# Swaps in a minibinder against dihydroneopterin aldolase

A tryptophan on a helix marked the site on the target, dihydroneopterin aldolase from Arenicella, with a loop and a strand close by. The binder was a helical miniprotein of 78 residues. All structures were computed, and each swap's effect was inferred from the predicted interface rather than measured.

Target sequence: MDLIYLNGLELKCTIGVWDWEQAIQQTLHADVQVGTNTSLPAKTDDLADAVDYHKMTVRLQEVAKAQNYALLETLAEKIADCVLTEFATDYVKIKLDKGAAVKGVRHVGVIIERKSAHR

Starting binder: GEIDELIEEIGKDIYEVLEKYERLEEVDYNELIEIMEETMEEHGVENLPDSEQDEIYDRALERMGEAILAIIAERRSQ

Predicted starting complex, target first:
């Protein structure tokens, strides 16, 4: 399985369990790995055969803004669902980084890995 | 003391930025963190022992939260 990736994707969102977090916007960073087969687009040199990472960037930024979130886990699941349902892939791995959101911790975040079942 | 004055300066700077926004949903938290960290740098906080830097960072975050909650409460009373 080949991977296409987005590293350091900036996601502007409202996220957190505290009242003040819900009143502001934060920028999170996402690393996204998407399962694909790169052989066909390498032969055709046609974007239609490839994972469109520009479109994915836009869509994931829209997902981050579509609602207010309390938990990183919820946002990560929404991002995974978007990738698996809107892009032709059965595999996604996502790391969300909230940065210095906790005293004594430089970075807090979540890593999820999701696979869709073929039917 | 000197640290207390720094924390109060951070709170004042944060509140002044927040007042410029008609809608607090448009405030970027990373901008507030940058202001906080810039003020700490201007006061030489990075030159202090690690435990003191951690204490100041925690107090600054707490003070920023207080400023945010204060402006929310002020606007709800209007």
């Amino acid at each position: 399985m080949d991977l296409i990736y987005l590293n350091g994707l900036e996601l502007k969102c409202t996220i957190g369990v505290w009242d003040w977090e819900q009143a502001i916007q934060q920028t999170l960073h996402a690393d996204v790995q998407v399962g694909t087969n790169t052989s066909l687009p390498a032969k055709t040199d046609d974007l239609a055969d490839a994972v469109d990472y520009h479109k994915m960037t836009v869509r994931l930024q829209e997902v981050a803004k579509a609602q207010n979130y309390a938990l990183l886990e919820t946002l990560a699941e929404k991002i995974a669902d978007c990738v698996l349902t809107e892009f032709a892939t059965d595999y996604v791995k996502i790391k969300l980084d909230k940065g210095a959101a906790v005293k004594g911790v430089r970075h807090v975040g979540v890593i999820i890995e999701r696979k869709s079942a073929h039917r | 003391g000197e640290i207390d004055e720094l924390i109060e300066e951070i709170g004042k700077d944060i509140y002044e930025v927040l007042e410029k926004y008609e809608r607090l949903e448009e405030v970027d938290y990373n901008e507030l963190i940058e202001i906080m960290e810039e003020t700490m740098e201007e006061h030489g906080v990075e030159n202090l022992p690690d435990s003191e830097q951690d204490e100041i960072y925690d107090r600054a975050l707490e003070r920023m939260g207080e400023a945010i909650l204060a402006i929310i409460a002020e606007r709800r009373s209007q």

At the start, the binder's Tyr29, Met64, Ile68 and Leu69 gathered around target Trp20, while the loop leading into binder helix 2 made backbone hydrogen bonds to target Ala23 and Gln25. Each trial altered the parent, meaning the best design so far. Residues below belong to the binder unless marked as the target's.

## Trial 1: Val27→Ile, Asp58→Leu, Ile68→Tyr, Leu69→Tyr

Val27, in the loop, rested on target Ile24 and paired backbones with target Gln25. In helix 3, Asp58 grazed target Lys103, while Ile68 and Leu69 lay against target Trp20. The prediction was a regression from the parent, and the variant could not be placed reliably. Two tyrosines may have crowded the tryptophan.

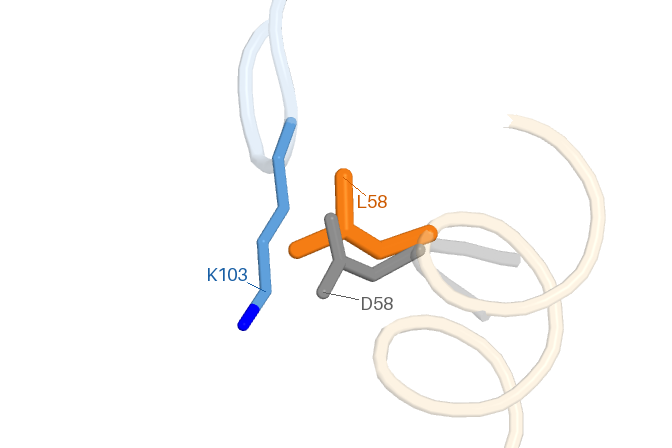
Asp58→Leu near target Lys103, with the variant laid onto the parent's pose, the old side chain gray, the new one orange and the target blue. Each close-up shows one of several predicted models, with close polar atoms joined by dashes; the text follows the consensus of the predictions, so the two can differ.

## Trial 2: Ile72→Leu

Ile72, in helix 3, leaned on target Ala23. With leucine there, the binder was predicted to bind about as tightly, and the parent was kept. Leucine met the same alanine, suggesting that either branched shape could cover its methyl group.

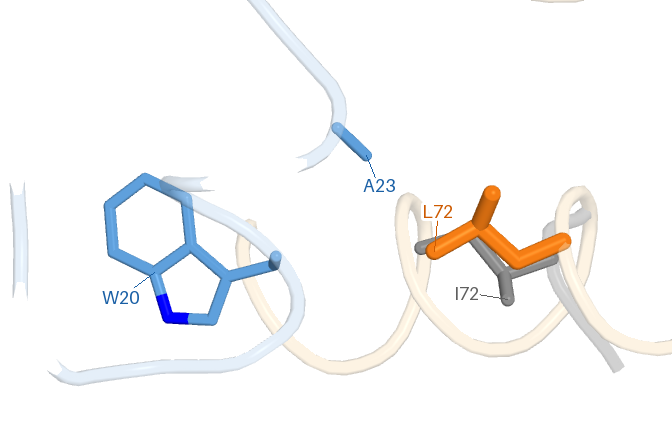
Ile72→Leu beside target Trp20 and Ala23.

## Trial 3: Glu26→Asn, Asn30→Leu, Leu69→Ile

Loop residue Glu26 brushed target Gln25, Asn30 in helix 2 hydrogen-bonded to the backbone of target Thr27, and Leu69 touched target Trp20. When it came to these swaps, predicted binding got worse. No dependable pose emerged. Leucine cannot make asparagine's side-chain hydrogen bond, but that loss was not separated from the other changes.

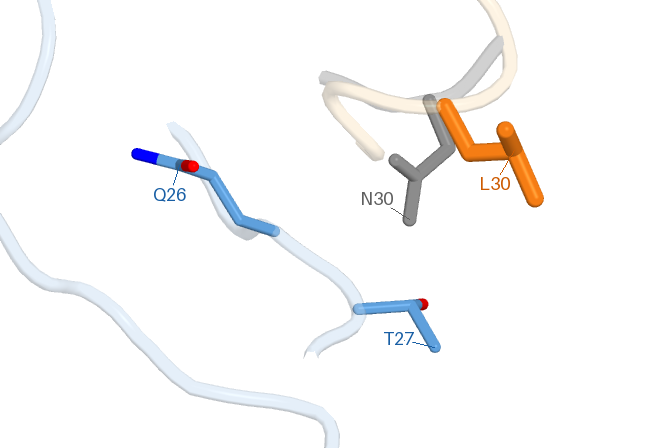
Asn30→Leu near target Gln26 and Thr27, with the variant laid onto the parent's pose.

## Trial 4: Leu24→Glu, Met64→Tyr, Ile68→Gln

Leu24, in the loop, skimmed target Ala23 and Ile24, while Met64 and Ile68 met target Trp20 from helix 3. Grafting these swaps onto the parent loosened its predicted grip and left its placement uncertain. All three put polar groups near nonpolar surface, where burying them may have been costly.

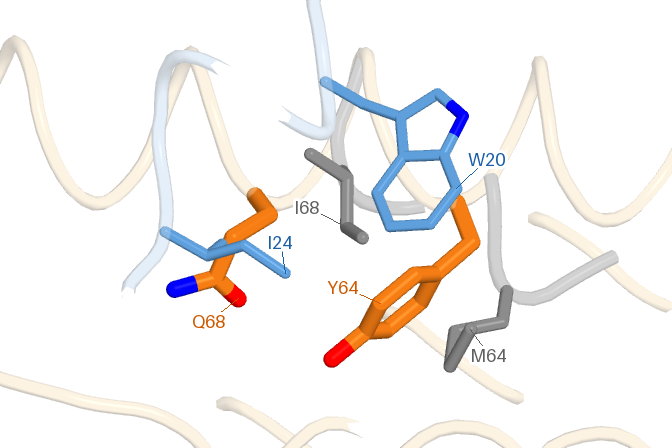
Ile68→Gln and Met64→Tyr with target Trp20 and Ile24.

## Trial 5: Val27→Thr, Asp28→Gly, Met64→Ser, Ile68→Phe

Val27 covered target Ile24, its loop neighbor Asp28 formed a salt bridge with target Lys12, and Met64 and Ile68 flanked target Trp20. Basically, the swaps pushed predicted binding downward. The binder found no convincing position. Threonine and serine offer less nonpolar surface and glycine can slacken a loop, any of which might have contributed.

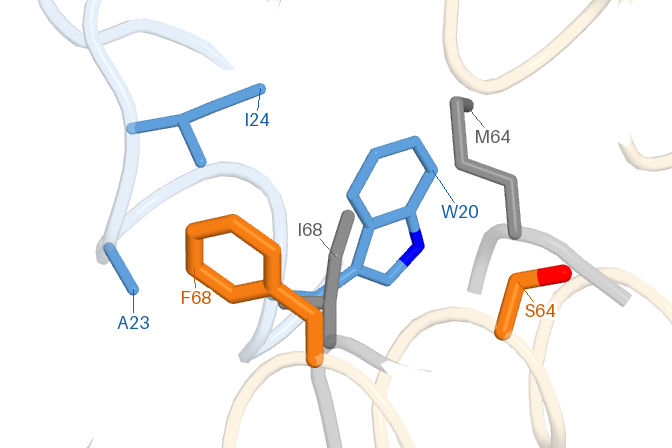
Ile68→Phe and Met64→Ser with target Trp20, Ala23 and Ile24.

## Trial 6: Glu25→Tyr, Glu26→Asp, Tyr29→Lys

In the loop, Glu25 shared a backbone hydrogen bond with target Ala23, and Glu26 just reached target Gln25. Tyr29, in helix 2, lay against target Trp20, Ile24 and Gln26 and paired backbones with target Gln25. The computed result was an improvement on the parent, and all three swaps were carried forward.

Lys29 kept the tyrosine's contacts and added a hydrogen bond to the backbone of target Ala100. Tyr25 gained a backbone hydrogen bond to target Gln25, Asp28 settled against target Gln26, and Asp26 made no lasting contact. A better seated loop may explain the gain, though no single swap could be credited.

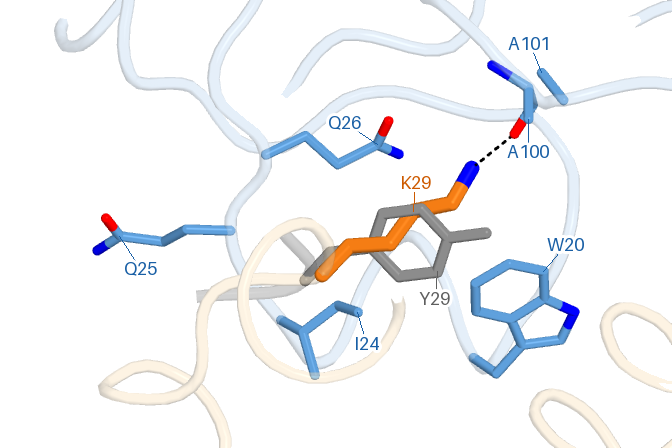
Tyr29→Lys among target Trp20, Ile24, Gln26 and Ala100.

## Trial 7: Tyr57→Trp

Tyr57, in helix 3, rested against target Ala100 and Arg106. With tryptophan, the modelled binder appeared to bind just as tightly, so the parent stayed. The larger ring met target Val102 and Lys103 instead, apparently trading one patch for another of similar worth.

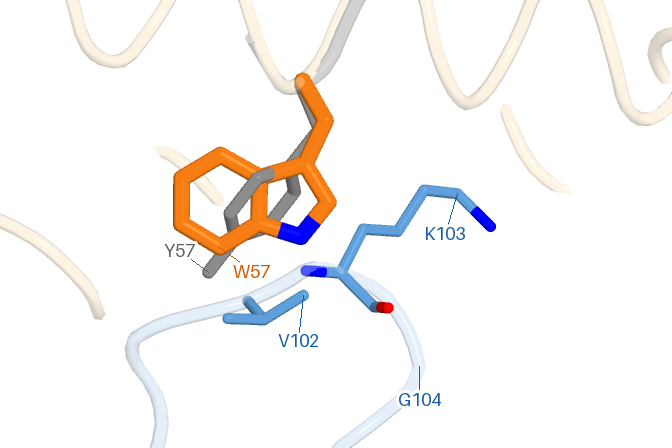
Tyr57→Trp near target Val102, Lys103 and Gly104, with the old binder laid onto the new pose.

## Trial 8: Lys29→Pro, Asp54→Ser, Tyr57→Gln, Ile72→Leu

Lys29 lay beside target Trp20 and paired backbones with target Gln25. In helix 3, Asp54 formed a salt bridge with target Arg106, Tyr57 touched that same arginine, and Ile72 met target Ala23. As for this set, predicted binding got far worse, and no trustworthy pose remained. Proline lacks an amide hydrogen and could have broken the backbone pairing, while helix 3 also gave up a charge and a ring.

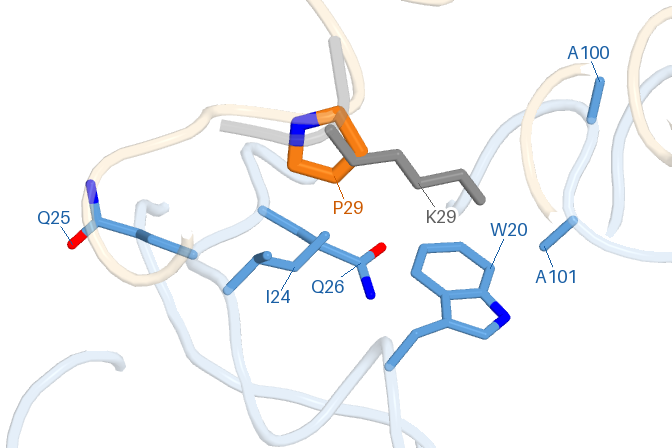
Lys29→Pro with target Trp20, Ile24, Gln25 and Gln26.

## Trial 9: Leu24→Ile, Tyr25→Ala, Lys29→Tyr

Leu24 sat at the rim of the site, Tyr25 bonded through its backbone to target Ala23 and Gln25, and Lys29 reached past target Trp20 to target Ala100. Putting these swaps on the parent loosened its modelled grip.

Tyr29 reproduced the lysine's contacts, but Ala25 lost both hydrogen bonds and Asp28 left target Gln26. The loop probably sat less well, despite new contacts from Asp26 to target Gln25 and from Ile68 to target Ile24.

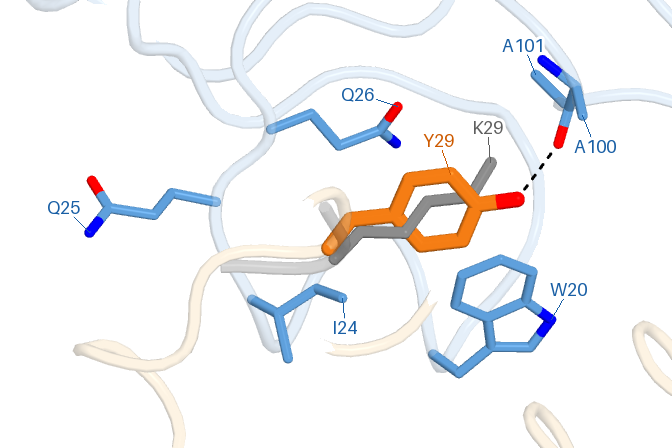
Lys29→Tyr among target Trp20, Ile24, Gln26 and Ala100.

## Trial 10: Leu24→Val, Tyr57→Met, Ile68→Leu

Leu24 lightly touched target Ala23 and Ile24, Tyr57 met target Ala100 and Arg106, and Ile68 lay on target Trp20. In short, the swaps pushed computed binding downward. All the replacements were hydrophobic, so shape may have mattered, but the pose was too uncertain to supply an explanation.

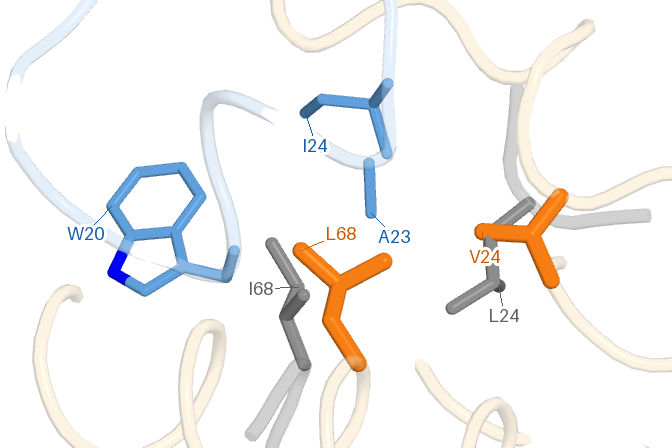
Ile68→Leu and Leu24→Val with target Trp20, Ala23 and Ile24.

## Trial 11: Asn30→Val

Asn30 sat against target Thr27 and hydrogen-bonded to its backbone. The prediction for valine was essentially no change from the parent, which was retained. Val30 held no steady contact, and Tyr57 lost touch with target Arg106. The asparagine's bond therefore seemed dispensable in this parent.

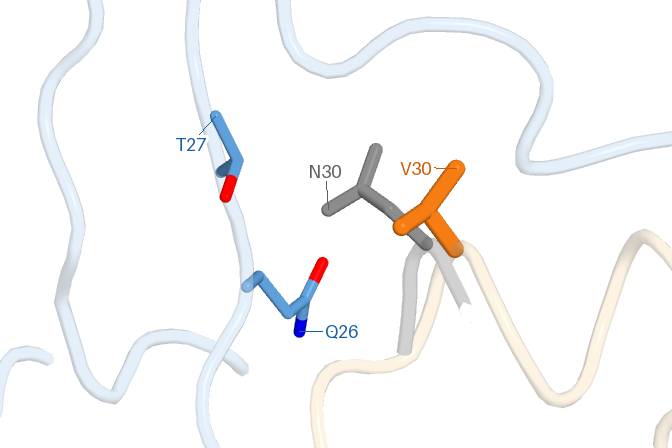
Asn30→Val beside target Gln26 and Thr27.

## Trial 12: Asp54→Met

Asp54 paired its charge with target Arg106. With methionine in its place, the binder was expected to bind about as tightly, and the swap was not kept. Met54 rested on target Gly104, and Lys29 gained a salt bridge with target Glu21. Either these made up for the lost bridge, or it had been worth little.

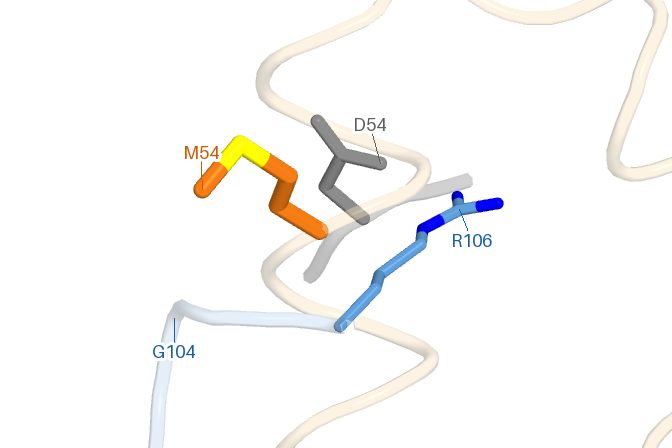
Asp54→Met with target Gly104 and Arg106.

## Trial 13: Tyr25→Pro, Asp50→Glu, Tyr57→Trp, Ile68→Val

Tyr25 made backbone hydrogen bonds to target Ala23 and Gln25. Along helix 3, Asp50 had no regular partner, Tyr57 met target Ala100 and Arg106, and Ile68 touched target Trp20. When it came to this combination, predicted binding got far better, and the variant became the parent.

Trp57 lay against target Lys103, Val68 stayed on target Trp20, and Glu50 remained free. Pro25 gave up the backbone bonds, but Asp28 gained contact with target Gln25 and a hydrogen bond to the backbone of target Thr27, while Lys29 bridged to target Glu21. Proline may have stiffened the loop in a useful shape. Tyr57→Trp alone had made little difference, so the gain presumably needed at least one of the other swaps.

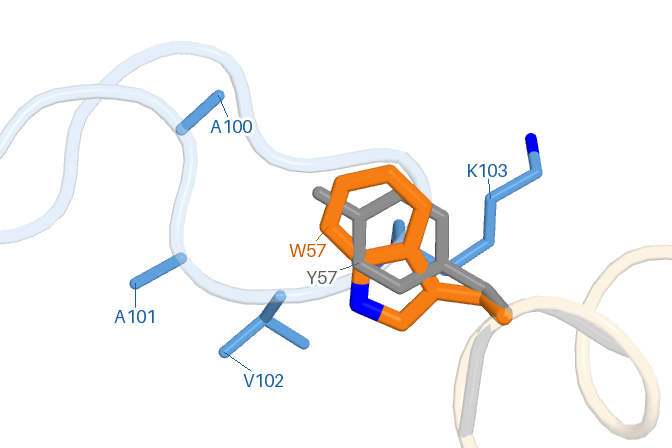
Tyr57→Trp near target Ala100, Ala101, Val102 and Lys103, with the old binder laid onto the new pose.

## Trial 14: Val27→Met, Asp28→Lys, Asp54→Asn

Val27 held target Ile24 and Gln25, Asp28 hydrogen-bonded twice to target Thr27, and Asp54 now only grazed target Lys103. Grafting on these swaps greatly loosened the parent's predicted grip.

Met27 scarcely reached its partners and Lys28 had none. Lys29 lost its backbone bond to target Gln25, and Asn30 its bond to target Thr27. A longer side chain beside a reversed charge probably pulled the loop out of register, and new contacts, such as Leu32 on target Trp20, did not compensate.

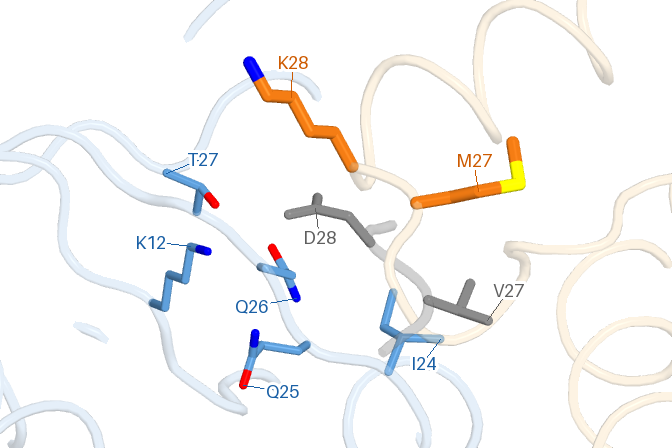
Asp28→Lys and Val27→Met with target Lys12, Ile24, Gln25 and Thr27.

## Trial 15: Asn30→Gln, Leu32→Phe, Gly65→Ser

In helix 2, Asn30 bonded to the backbone of target Thr27 and Leu32 brushed target Ile24. Gly65, in helix 3, lay just within reach of target Trp20. Overall, the swaps pushed predicted binding sharply downward, with no reliable placement. Each enlarged a residue, so crowding at the interface or within the binder was a plausible cause.

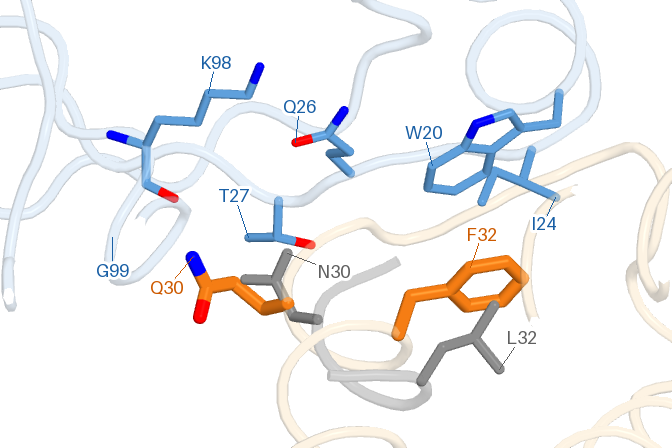
Asn30→Gln and Leu32→Phe near target Trp20, Ile24 and Thr27, with the variant laid onto the parent's pose.

## Trial 16: Leu24→Val, Pro25→Ala, Lys29→Tyr, Met36→Phe

Leu24 and Pro25 skirted target Ala23 and Ile24. Lys29 bridged to target Glu21, close to the like charge of target Lys98, and Met36 in helix 2 had no steady target contact. The modelled result was a large regression from the parent.

Tyr29 kept the packing and backbone pairing and bonded to target Ala100, but could not form the salt bridge. That loss, a more flexible loop or an altered fold may have contributed, although contacts at the other three positions were unchanged.

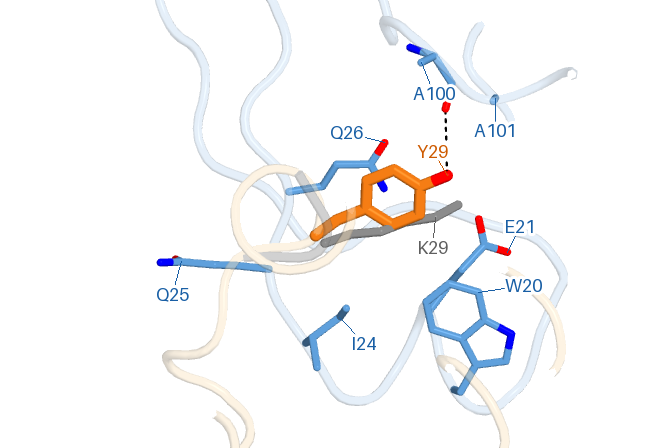
Lys29→Tyr with target Trp20, Glu21, Gln26 and Ala100.

## Trial 17: Val27→Ala, Lys29→Ile, Asp54→Glu, Ile72→Leu

Val27 covered target Ile24 and Lys29 paired with target Glu21, while Asp54 and Ile72 made glancing contact with target Lys103 and Ala23, respectively. With these swaps, the binder was predicted to bind far less tightly.

Ala27 and Ile29 both kept their backbone bonds to target Gln25. However, alanine no longer covered target Ile24, isoleucine met target Glu21 without a charge, and Asp28 lost its bond to the backbone of target Thr27. Backbone pairing apparently needed support from the side chains.

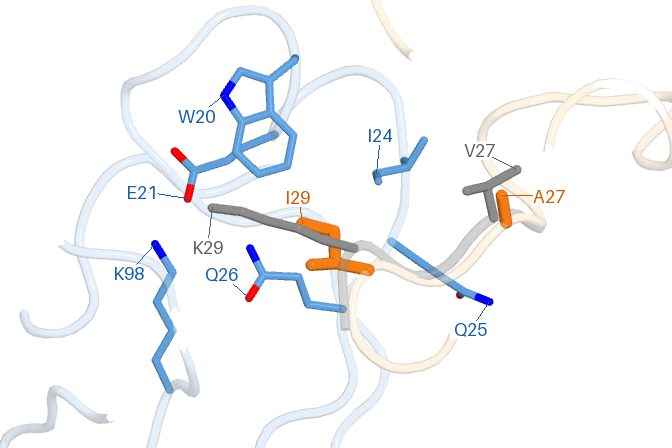
Lys29→Ile and Val27→Ala with target Trp20, Glu21, Ile24 and Gln25.

## Trial 18: Met64→Ile

Met64 lay against target Trp20 from helix 3. As for isoleucine there, predicted binding got better, and the swap was carried forward. Ile64 touched the same tryptophan, and Asn30 gained a hydrogen bond to target Gln26. A stiffer, branched hydrocarbon may have fitted the ring more snugly. The polar tyrosine and serine tried earlier were consistent with this reading, though neither was tested alone.

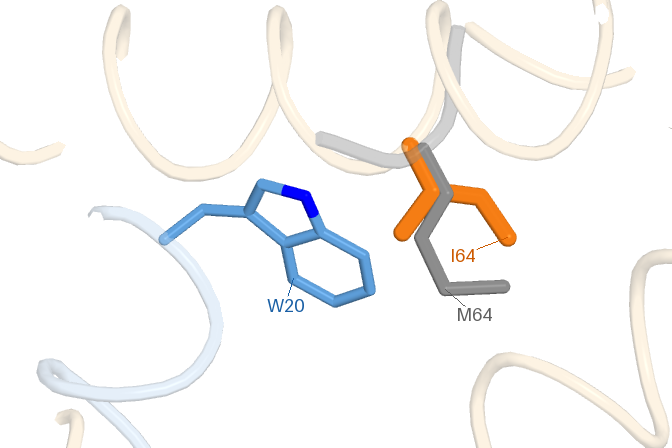
Met64→Ile against target Trp20.

## Trial 19: Asp26→Tyr, Asp28→Gln, Lys29→Arg, Trp57→Met

Asp26 brushed target Gln25, and Asp28 bonded twice to target Thr27. Lys29 engaged target Trp20, Glu21 and Ile24 through Gln26, while Trp57 covered target Ala101, Val102 and Lys103. Basically, these swaps pushed expected binding steeply downward.

The binder shifted. Tyr26 leaned on target Gln25, but Gln28 kept only one bond to target Thr27 and Met57 lost steady contact. Arg29 retained the salt bridge while losing target Ile24, Gln26 and the backbone pairing, suggesting that positive charge alone could not preserve the interface.

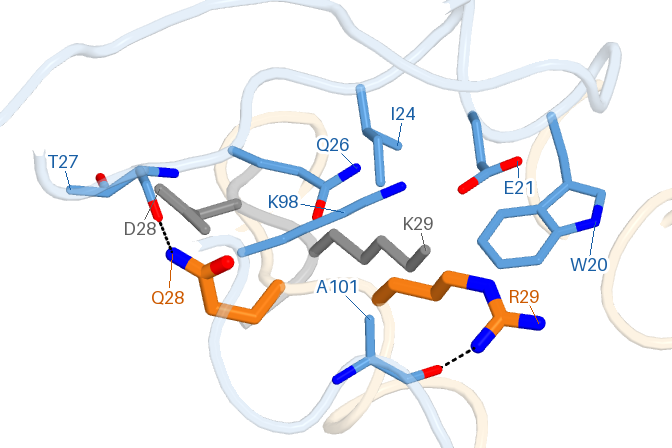
Lys29→Arg and Asp28→Gln with target Trp20, Glu21, Thr27 and Ala101.

## The resulting design and the target's preferences

The best design came from trial 18 and was predicted to bind far better than the start, with a confidently modelled interface. It carried Glu25→Pro, Glu26→Asp, Tyr29→Lys, Asp50→Glu, Tyr57→Trp, Met64→Ile and Ile68→Val.

Final binder: GEIDELIEEIGKDIYEVLEKYERLPDVDKNELIEIMEETMEEHGVENLPESEQDEIWDRALERIGEAVLAIIAERRSQ

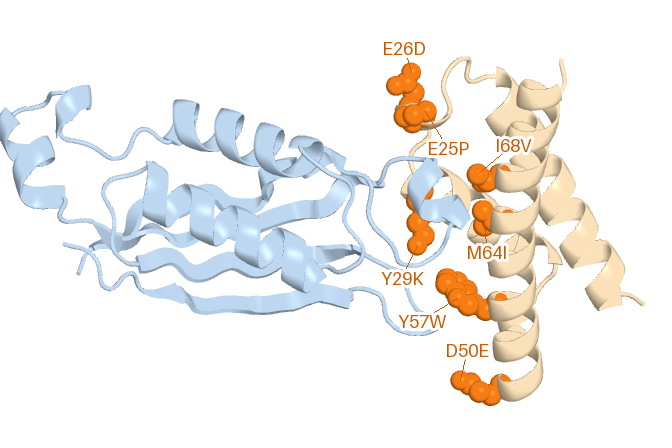
The whole final complex, with the target pale blue, the binder pale orange and side chains that differ from the start as orange spheres.

The predictions favored aliphatic side chains around target Trp20, supplied by Leu61, Ile64, Val68 and Leu69. Along target Ile24 through Thr27, they favored backbone pairing from positions 27 and 29, supported by a compact hydrophobic Val27 and a short hydrogen-bond acceptor in Asp28. Lysine suited position 29, probably because its chain could lie against target Trp20 while its charge reached target Glu21. At a second patch, Trp57 covered target Ala101 through Lys103, and Glu50 and Asp54 bridged to that lysine, though none of the three was shown to help alone.

Single swaps at positions 30, 54, 57 and 72 were tolerated in earlier parents. The predictions disfavored variants with aromatic or polar residues at 64 and 68, replacements for Val27 or Asp28, or the loss of Lys29 once it was in place. Those warnings all came from combined swaps, so they apply more firmly to each region than to any one residue.